The target is a GNAT family acetyltransferase from Eubacteriales: MRVDIKALSDSELQEQGFNNTSGGMHGFGLYTDDVLSAVCITTEIPDSLNKEVRLEKLFVCEEERHYGVARKLLNHTLRTMRACGYKYAVATPDSEDAVRFLVRFGFEKAEGKSALYKIEL

The starting antibody Fv, numbered sequentially along each chain: VH: EVQLVESGGGLVQPGGSLRLSCAASGFFIEFFDINWVRQAPGKGLEWVGQIEVDFFDVTTHYAESVKGRFTISRDDSKNSLYLQMNSLKTEDTAVYYCAREVAFNRSFKYWGQGTTVTVSS VL: DIVMTQTPLSLSVTPGQPASISCKSSQSLLDDDDNNVLNWVLQKPGQSPQRLIYEGDRRASGVPDRFSGSGSGTDFTLKISRVEAEDVGVYYCMQVLDSKTFGQGTKLEIK

Predicted complex (target, then binder):
């Protein structure tokens, strides 16, 4: 099984429901045997003194729904954001499974905000 | 406050068996990768094995020196991890630690206090 | 197994002076994304191990900035710019690329 991770174009981001009008949006797709199996999208948080990105989407198709696939794609995405100079990533997970995944990955609940999780890049 | 507390150490004869426990508080152990690390008297640290958690699967991995003799298991209702040690040898004499791994950066952020196993006739 | 070799195995340092510890692996520790999967761990006397550096050069939260890591691939260095009495202990490098393997440890003492 061949695995590739590729940056998403602006048109590919639009297909995922995201308009990159500000240029602060970055997306990556994970392909298995040339089939798109997972998508991860971040958006730059404007006016952040700490140079932060928000994790907008992390989706894995049902057949490839596996911690290793999600972890590999998120790791690549966040390391790319680190290389761009961002210092933190934040997320607002909406399910117990999402919280579990993010905390296992290394996110911690942000002080004073019950729904916000943060990781240092 | 995340804590890991090892217990179950003691004196055992070569060829005997012993079960160590690693009790977690402040987090649900079922969602994290936990490693066992040991330290023989006056010696350095040696990795023993780990439990690795996927979205859907749990796997275990062991150092060659203990493979086939040691088994890692988990009881989620007790929020505890176990190390079953069989066919013990004098070389297994050590302090045994459990440590929680961070998936993003692969560091061991939290360590227990250790429990002592002595294998001696 | 990936073999981790530390030098020196023992250091005696006057307070305020620098210290440097080398760690060499038998094979490259770069993962598929070109990240070095190497940790530095400190064990103070009578205590459990604690993390210091991850990914070869990134300080863990709460670690003083006098600690720094450098290197890539097979050769890594931990430096302490100004050794303090609280830095006494044994320093280990640990690879996490394939299984986990520790170096032999470097004991740091104050003169």
């Amino acid at each position: 099984m061949r695995v590739d991770i590729k940056a998403l174009s602006d048109s590919e981001l639009q297909e995922q429901g995201f308009n990159n009008t500000s240029g602060g949006m970055h997306g990556f797709g994970l392909y298995t045997d040339d089939v798109l199996s997972a998508v991860c999208i971040t958006t730059e948080i404007p006016d952040s003194l700490n140079k932060e990105v928000r994790l907008e989407k992390l989706f894995v198709c049902e057949e490839e729904r596996h911690y290793g696939v999600a972890r590999k794609l998120l790791n690549h995405t966040l390391r790319t954001m680190r290389a761009c100079g961002y210092k933190y990533a934040v997320a607002t997970p909406d399910s117990e499974d999402a919280v579990r995944f993010l905390v296992r990955f290394g996110f911690e609940k942000a002080e004073g905000k019950s729904a916000l999780y943060k990781i240092e890049l | 406050e995340v804590q890991l507390v090892e217990s179950g150490g003691g004196l055992v004869q070569p060829g005997g068996s012993l079960r160590l426990s690693c009790a977690a508080s402040g987090f649900f152990i079922e969602f994290f990768d936990i490693n066992w690390v040991r330290q023989a008297p006056g010696k350095g640290l040696e990795w023993v094995g780990q439990i690795e958690v996927d979205f859907f699967d749990v796997t275990t991995h062991y150092a060659e020196s203990v493979k086939g003799r040691f088994t890692i298991s988990r009881d989620d209702s007790k929020n505890s991890l176990y190390l079953q040690m069989n066919s013990l040898k004098t070389e297994d004499t050590a302090v045994y630690y459990c440590a929680r791994e961070v998936a993003f950066n692969r560091s061991f952020k939290y360590w227990g206090q250790g429990t002592t196993v002595t294998v001696s006739s | 197994d990936i073999v981790m070799t530390q030098t020196p195995l023992s250091l005696s340092v006057t307070p305020g002076q620098p210290a440097s510890i080398s760690c060499k692996s038998s094979q490259s520790l770069l993962d598929d994304d070109d990240n070095n999967v190497l940790n530095w761990v400190l064990q103070k006397p009578g205590q459990s191990p604690q993390r210091l550096i991850y990914e070869g050069d990134r300080r863990a939260s709460g670690v003083p900035d006098r600690f720094s890591g450098s290197g890539s691939g097979t050769d890594f260095t931990l430096k302490i710019s100004r050794v303090e009495a609280e830095d006494v202990g044994v320093y280990y490098c640990m690879q996490v690329l394939d299984s986990k393997t520790f170096g032999q440890g470097t004991k740091l003492e104050i003169k």

Every structure and binding outcome here comes from computation rather than experiment.

The starting design has no reliable pose, so its contacts are unknown. If heavy Asp54→Gly in CDR-H2 and heavy Phe104→Asn in CDR-H3 were the only differences, would binding stay the same?

Prediction: No, it would decrease. The variant also lacks a reliable pose, leaving no contacts to explain the drop. The starting design remains the current lead.

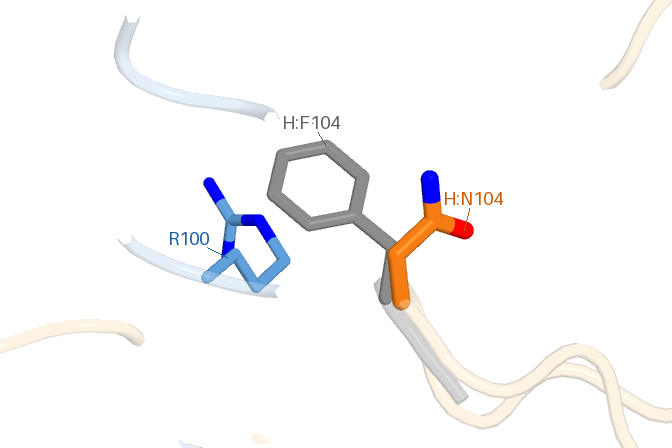
Heavy Phe104→Asn near target Arg100, with the old binder laid onto the new pose: old side chain gray, new one orange, target blue. Here and below, any dashes link polar atoms that lie close in one sampled model; a bond that most other predictions lack is treated as absent in the text.

Is light Asn35→Trp, in CDR-L1, predicted to strengthen or weaken binding?

Prediction: Neither; binding stays about the same. The antibody's placement is still uncertain, and the change is dropped.

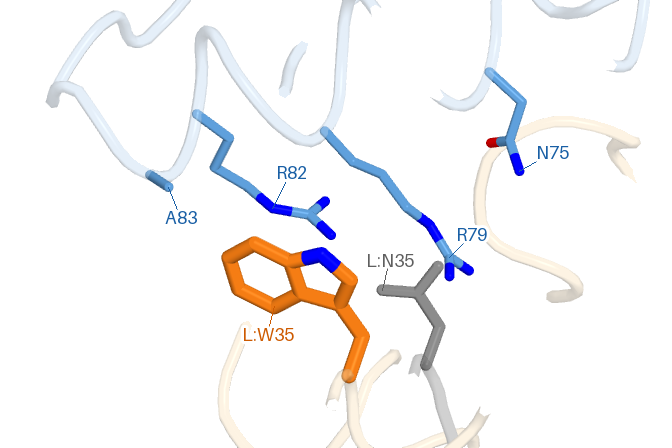
Light Asn35→Trp with target Asn75, Arg79 and Arg82.

Would you expect heavy Ala103→Leu in CDR-H3, together with light Arg58→Tyr in CDR-L2, to help the antibody engage the target?

Prediction: Yes, it should help greatly, and this variant becomes the current lead. A credible pose emerges, with heavy Leu103 against target Arg71 and Phe105, and light Tyr58 against target Arg82. Leucine may fill space that alanine leaves empty, while removing arginine may ease repulsion from an arginine-rich helix. Either or both could be responsible.

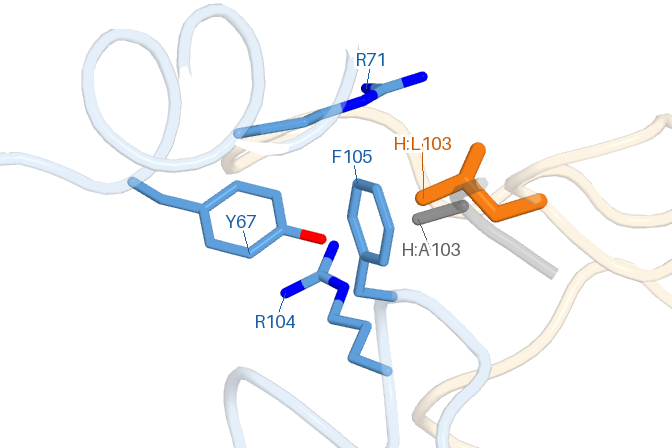
Heavy Ala103→Leu with target Arg71, Arg104 and Phe105.

Heavy Phe104 now nestles among target Leu78, Arg79, Phe105, Ile119 and Leu121, its backbone hydrogen-bonded to Arg79. Would you classify heavy Phe104→Val as affinity-enhancing, affinity-reducing or neutral?

Prediction: Strongly affinity-reducing. The pose becomes unreliable. Valine is hydrophobic too, but probably too short to fill this largely nonpolar pocket.

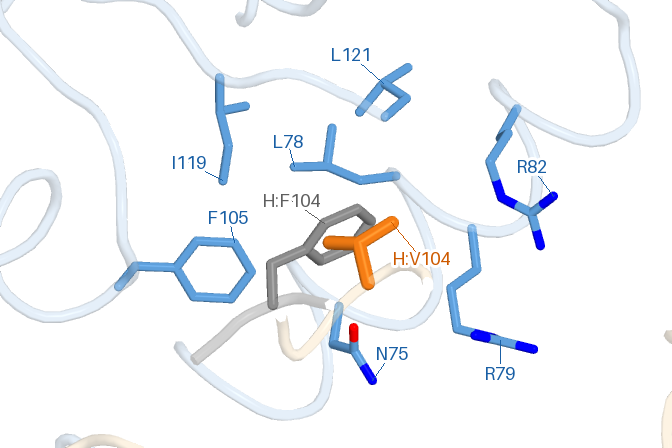
Heavy Phe104→Val with target Leu78, Phe105 and Ile119.

Heavy Leu103 touches target Arg71 and Phe105, and light Tyr58 touches target Arg82. With only heavy Leu103→Val and light Tyr58→Asn, would binding stay the same?

Prediction: No, it would fall sharply. No convincing pose remains. Both replacements are smaller and may give up useful packing, though their effects cannot be separated.

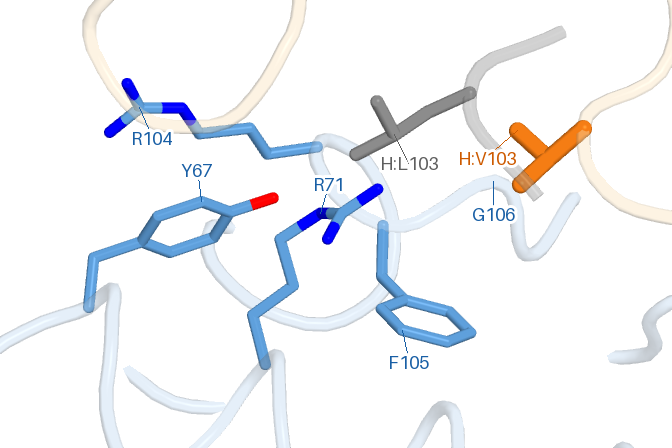
Heavy Leu103→Val with target Tyr67, Arg71 and Phe105.

Light Val37, in CDR-L1, makes no consistent contact with the target. Is light Val37→Leu predicted to strengthen or weaken binding?

Prediction: Neither; binding is about the same. Leucine finds no lasting partner either, which likely explains the indifference. The current lead keeps valine.

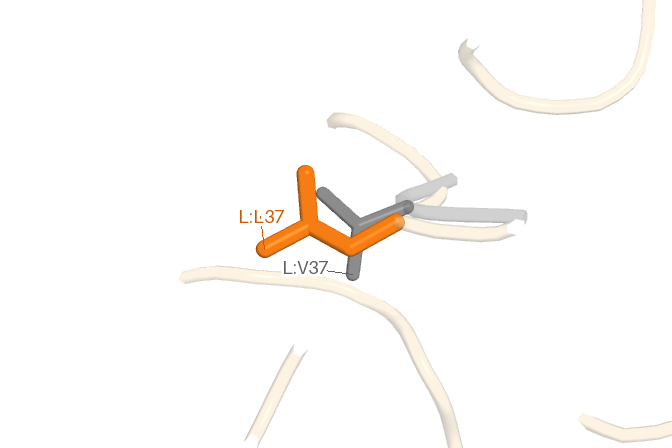
Light Val37→Leu, with no target residue close enough to draw.

Heavy Tyr110, in CDR-H3, rests against target Glu108 and hydrogen-bonds to it. Would you expect heavy Tyr110→Asn to help engagement?

Prediction: No, it should hinder it. Asparagine loses steady contact with the target. Elsewhere, heavy Phe32 parts from target Val103, heavy Leu103 parts from target Phe105, and light Asn35 loses its hydrogen bond to target Arg79. Tyrosine's reach may help seat the wider interface.

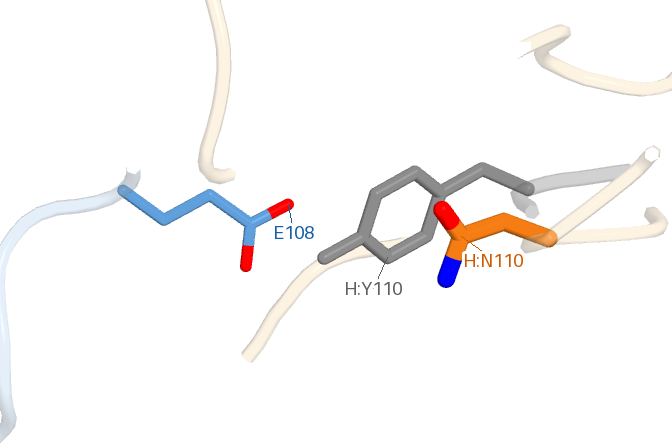
Heavy Tyr110→Asn with target Glu108.

Light Tyr58 lies against target Arg82. Is light Tyr58→Val affinity-enhancing, affinity-reducing or neutral?

Prediction: Neutral. Valine touches the same arginine, suggesting that this contact needs some nonpolar surface but no aromatic ring. Tyrosine stays in the current lead.

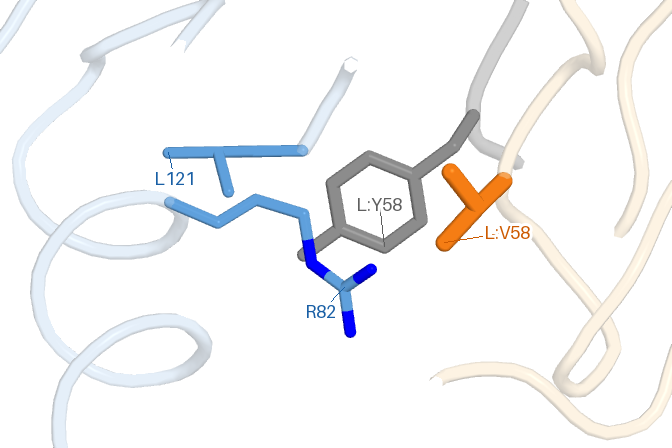
Light Tyr58→Val with target Arg82 and Leu121.

Heavy Asn105, in CDR-H3, only grazes target Arg79 and Glu120, while light Asn35 hydrogen-bonds to that arginine. If heavy Asn105→Pro and light Asn35→Asp were the only differences, would binding hold steady?

Prediction: No, it would drop steeply. The pose is no longer dependable. Aspartate beside arginine looks attractive, but it may upset local hydrogen bonding, or proline may distort the loop next to heavy Phe104. The contacts cannot tell us which.

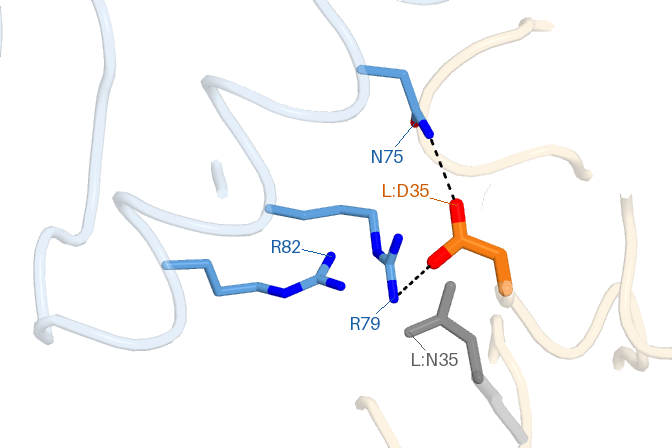
Light Asn35→Asp with target Asn75, Arg79 and Arg82.

Heavy Phe31, in CDR-H1, leans on target Arg100 and Arg104, and heavy Phe104 fills the nonpolar pocket. Are heavy Phe31→Tyr and Phe104→Ile together predicted to strengthen or weaken binding?

Prediction: They weaken it greatly. The variant has no clear placement. Branched isoleucine may be a poor substitute for a flat ring, although the added tyrosine hydroxyl could also contribute.

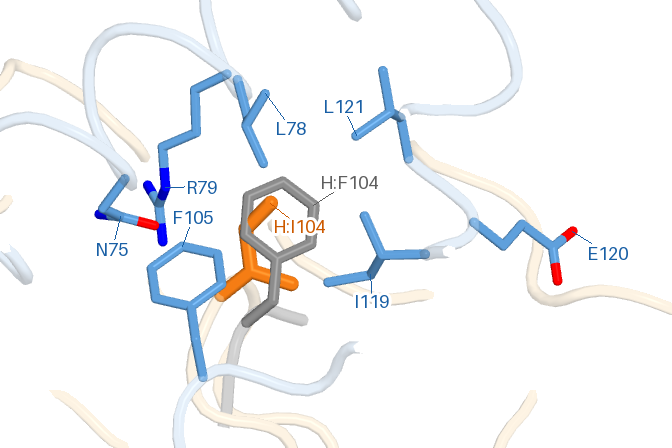
Heavy Phe104→Ile with target Leu78, Phe105 and Ile119.

Take the same two rings, one against target Arg100 and Arg104 and the other in the pocket. Would you expect heavy Phe31→Asp with heavy Phe104→Val to help engagement?

Prediction: No, they should hinder it severely. Heavy Asp31 forms a salt bridge with target Arg100, and light Asp33 gains one with target Lys72. Heavy Val104, however, touches only target Asn75 and Phe105. The new charge pairs apparently cannot make up for the lost packing.

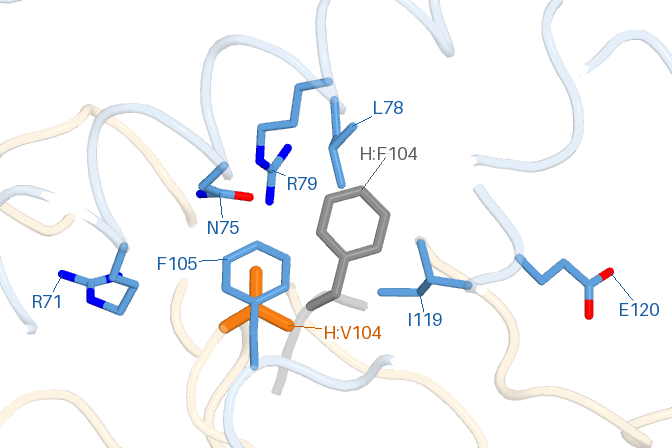
Heavy Phe104→Val with target Asn75, Leu78 and Phe105.

Heavy Phe104 occupies the pocket, and light Tyr58 meets target Arg82. How would you classify heavy Phe104→Val plus light Tyr58→Asn: affinity-enhancing, affinity-reducing or neutral?

Prediction: Strongly affinity-reducing. No trustworthy pose appears. The valine change does similar damage alone, so this says little about asparagine.

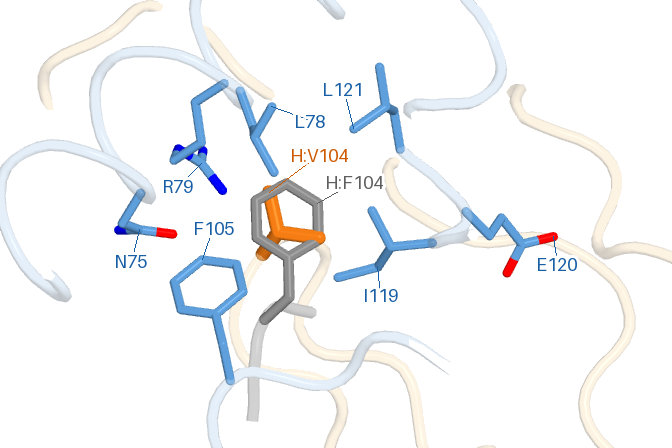
Heavy Phe104→Val with target Arg79, Ile119 and Leu121.

Light Glu55, in CDR-L2, forms salt bridges with target Arg79 and Arg82, beside the pocket holding heavy Phe104. With only heavy Phe104→Trp and light Glu55→Ile, would binding stay the same?

Prediction: No, it would decrease sharply. The placement becomes uncertain. Tryptophan may crowd the pocket, and isoleucine cannot pair with the arginines; either could account for the loss.

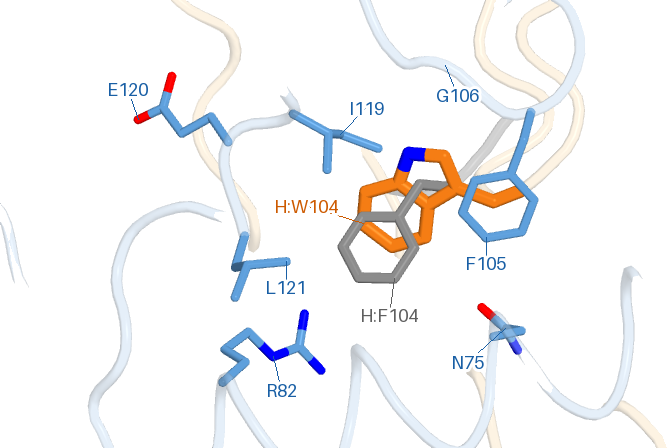
Heavy Phe104→Trp with target Arg82, Phe105 and Ile119.

Heavy Phe55, in CDR-H2, sits against target His66, Tyr67 and Gly68. Is heavy Phe55→Glu predicted to strengthen or weaken binding?

Prediction: It strengthens binding, and this variant becomes the current lead. Glutamate still touches target Tyr67, and now hydrogen-bonds to His66 and the backbone of Tyr67 and Gly68. A target helix begins here, and its exposed backbone NH groups probably suit a carboxylate better than a nonpolar ring.

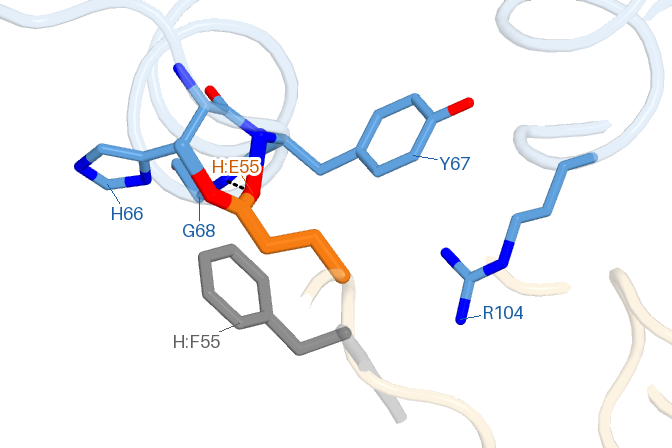
Heavy Phe55→Glu with target His66, Tyr67 and Gly68.

Heavy Lys109, in CDR-H3, lies against target Glu108 and forms a salt bridge with it. Would you expect heavy Lys109→His to help engagement?

Prediction: No, it should hinder it greatly. Histidine only brushes the glutamate. Shorter and mostly uncharged at neutral pH, it presumably cannot sustain the salt bridge.

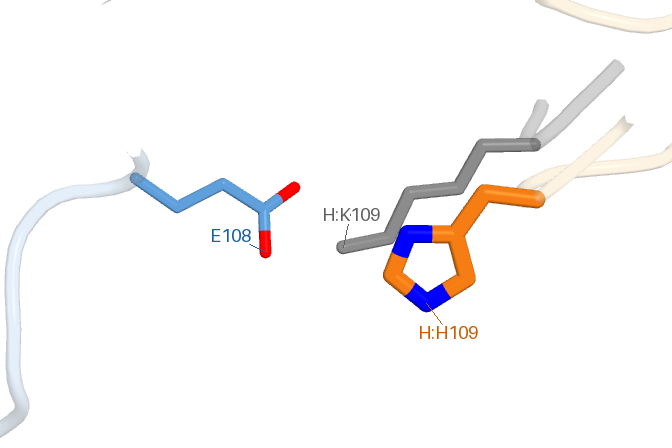
Heavy Lys109→His with target Glu108.

In the current lead, heavy Phe104 fills its pocket and also makes a backbone-to-backbone hydrogen bond with target Phe105. Light Tyr54, in the framework, hydrogen-bonds to the backbone of target Leu121. Is heavy Phe104→Val with light Tyr54→Ile affinity-enhancing, affinity-reducing or neutral?

Prediction: Strongly affinity-reducing. No dependable pose survives. Isoleucine lacks tyrosine's hydrogen-bonding hydroxyl, but an underfilled pocket may be explanation enough.

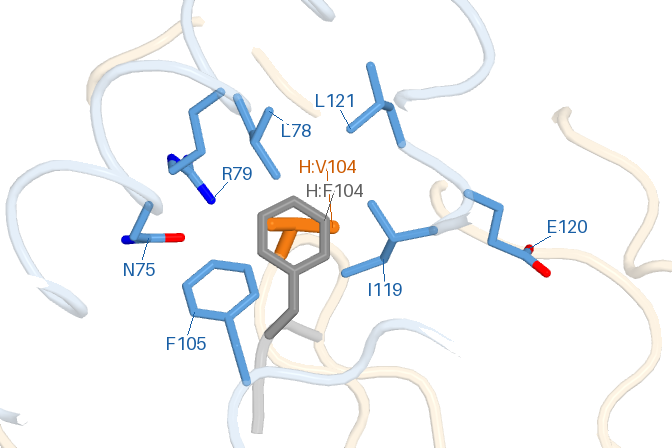
Heavy Phe104→Val with target Phe105, Glu120 and Leu121.

Heavy Phe104 has those same pocket contacts and backbone bonds, with heavy Glu55 holding the helix tip elsewhere. If heavy Phe104→Val were the only difference from the current lead, would binding stay the same?

Prediction: No, it would fall sharply. The pose is again unreliable, suggesting that the glutamate's hydrogen bonds cannot replace the ring in the pocket.

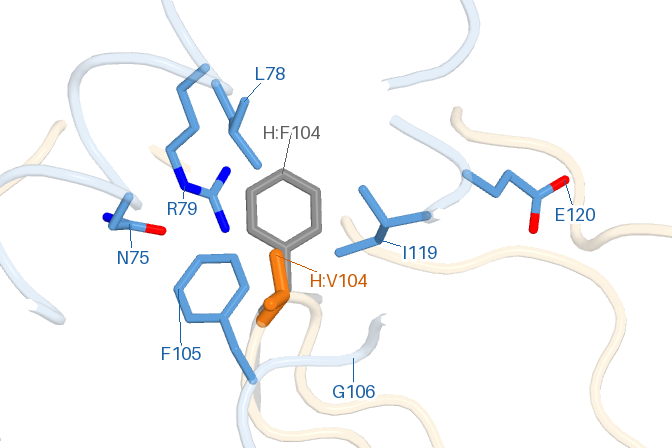
Heavy Phe104→Val, laid onto the earlier design's pose, with target Leu78, Phe105 and Ile119.

The best design overall carries heavy Phe55→Glu, heavy Ala103→Leu and light Arg58→Tyr. It is predicted to bind far better than the start, with moderate confidence in the modelled interface.

Its sequence: VH: EVQLVESGGGLVQPGGSLRLSCAASGFFIEFFDINWVRQAPGKGLEWVGQIEVDEFDVTTHYAESVKGRFTISRDDSKNSLYLQMNSLKTEDTAVYYCAREVLFNRSFKYWGQGTTVTVSS VL: DIVMTQTPLSLSVTPGQPASISCKSSQSLLDDDDNNVLNWVLQKPGQSPQRLIYEGDYRASGVPDRFSGSGSGTDFTLKISRVEAEDVGVYYCMQVLDSKTFGQGTKLEIK

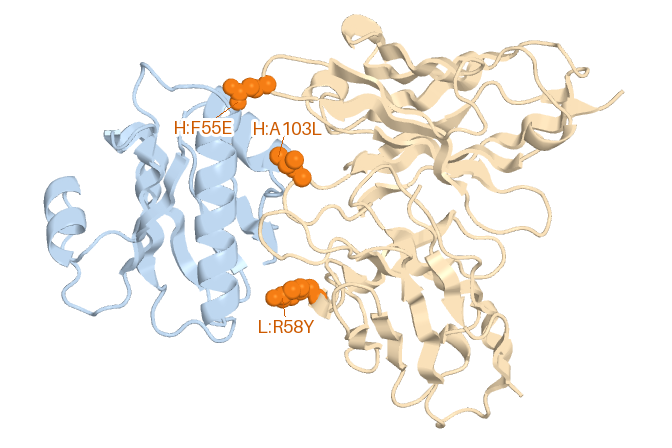
The final complex, with the target pale blue, the antibody pale orange and side chains that differ from the start as orange spheres.

The predictions favor a binder built around phenylalanine at heavy 104, filling the pocket lined by target Leu78, Phe105, Ile119 and Leu121. Leucine at heavy 103 and tyrosine or valine at light 58 supply further packing, though their separate contributions are unresolved.

Around that core, they favor matched polar groups: glutamate at heavy 55 for the helix beginning at target Tyr67, and lysine at heavy 109 with tyrosine at heavy 110 for target Glu108. Light Glu55 and Asn35 also look worth keeping for the target's arginines, on less direct evidence.

The clearest things to avoid are valine at heavy 104 and shorter side chains that lose hold of target Glu108. Asparagine, isoleucine and tryptophan at heavy 104 also appear only in variants with weaker predicted binding, although each comes with a second change.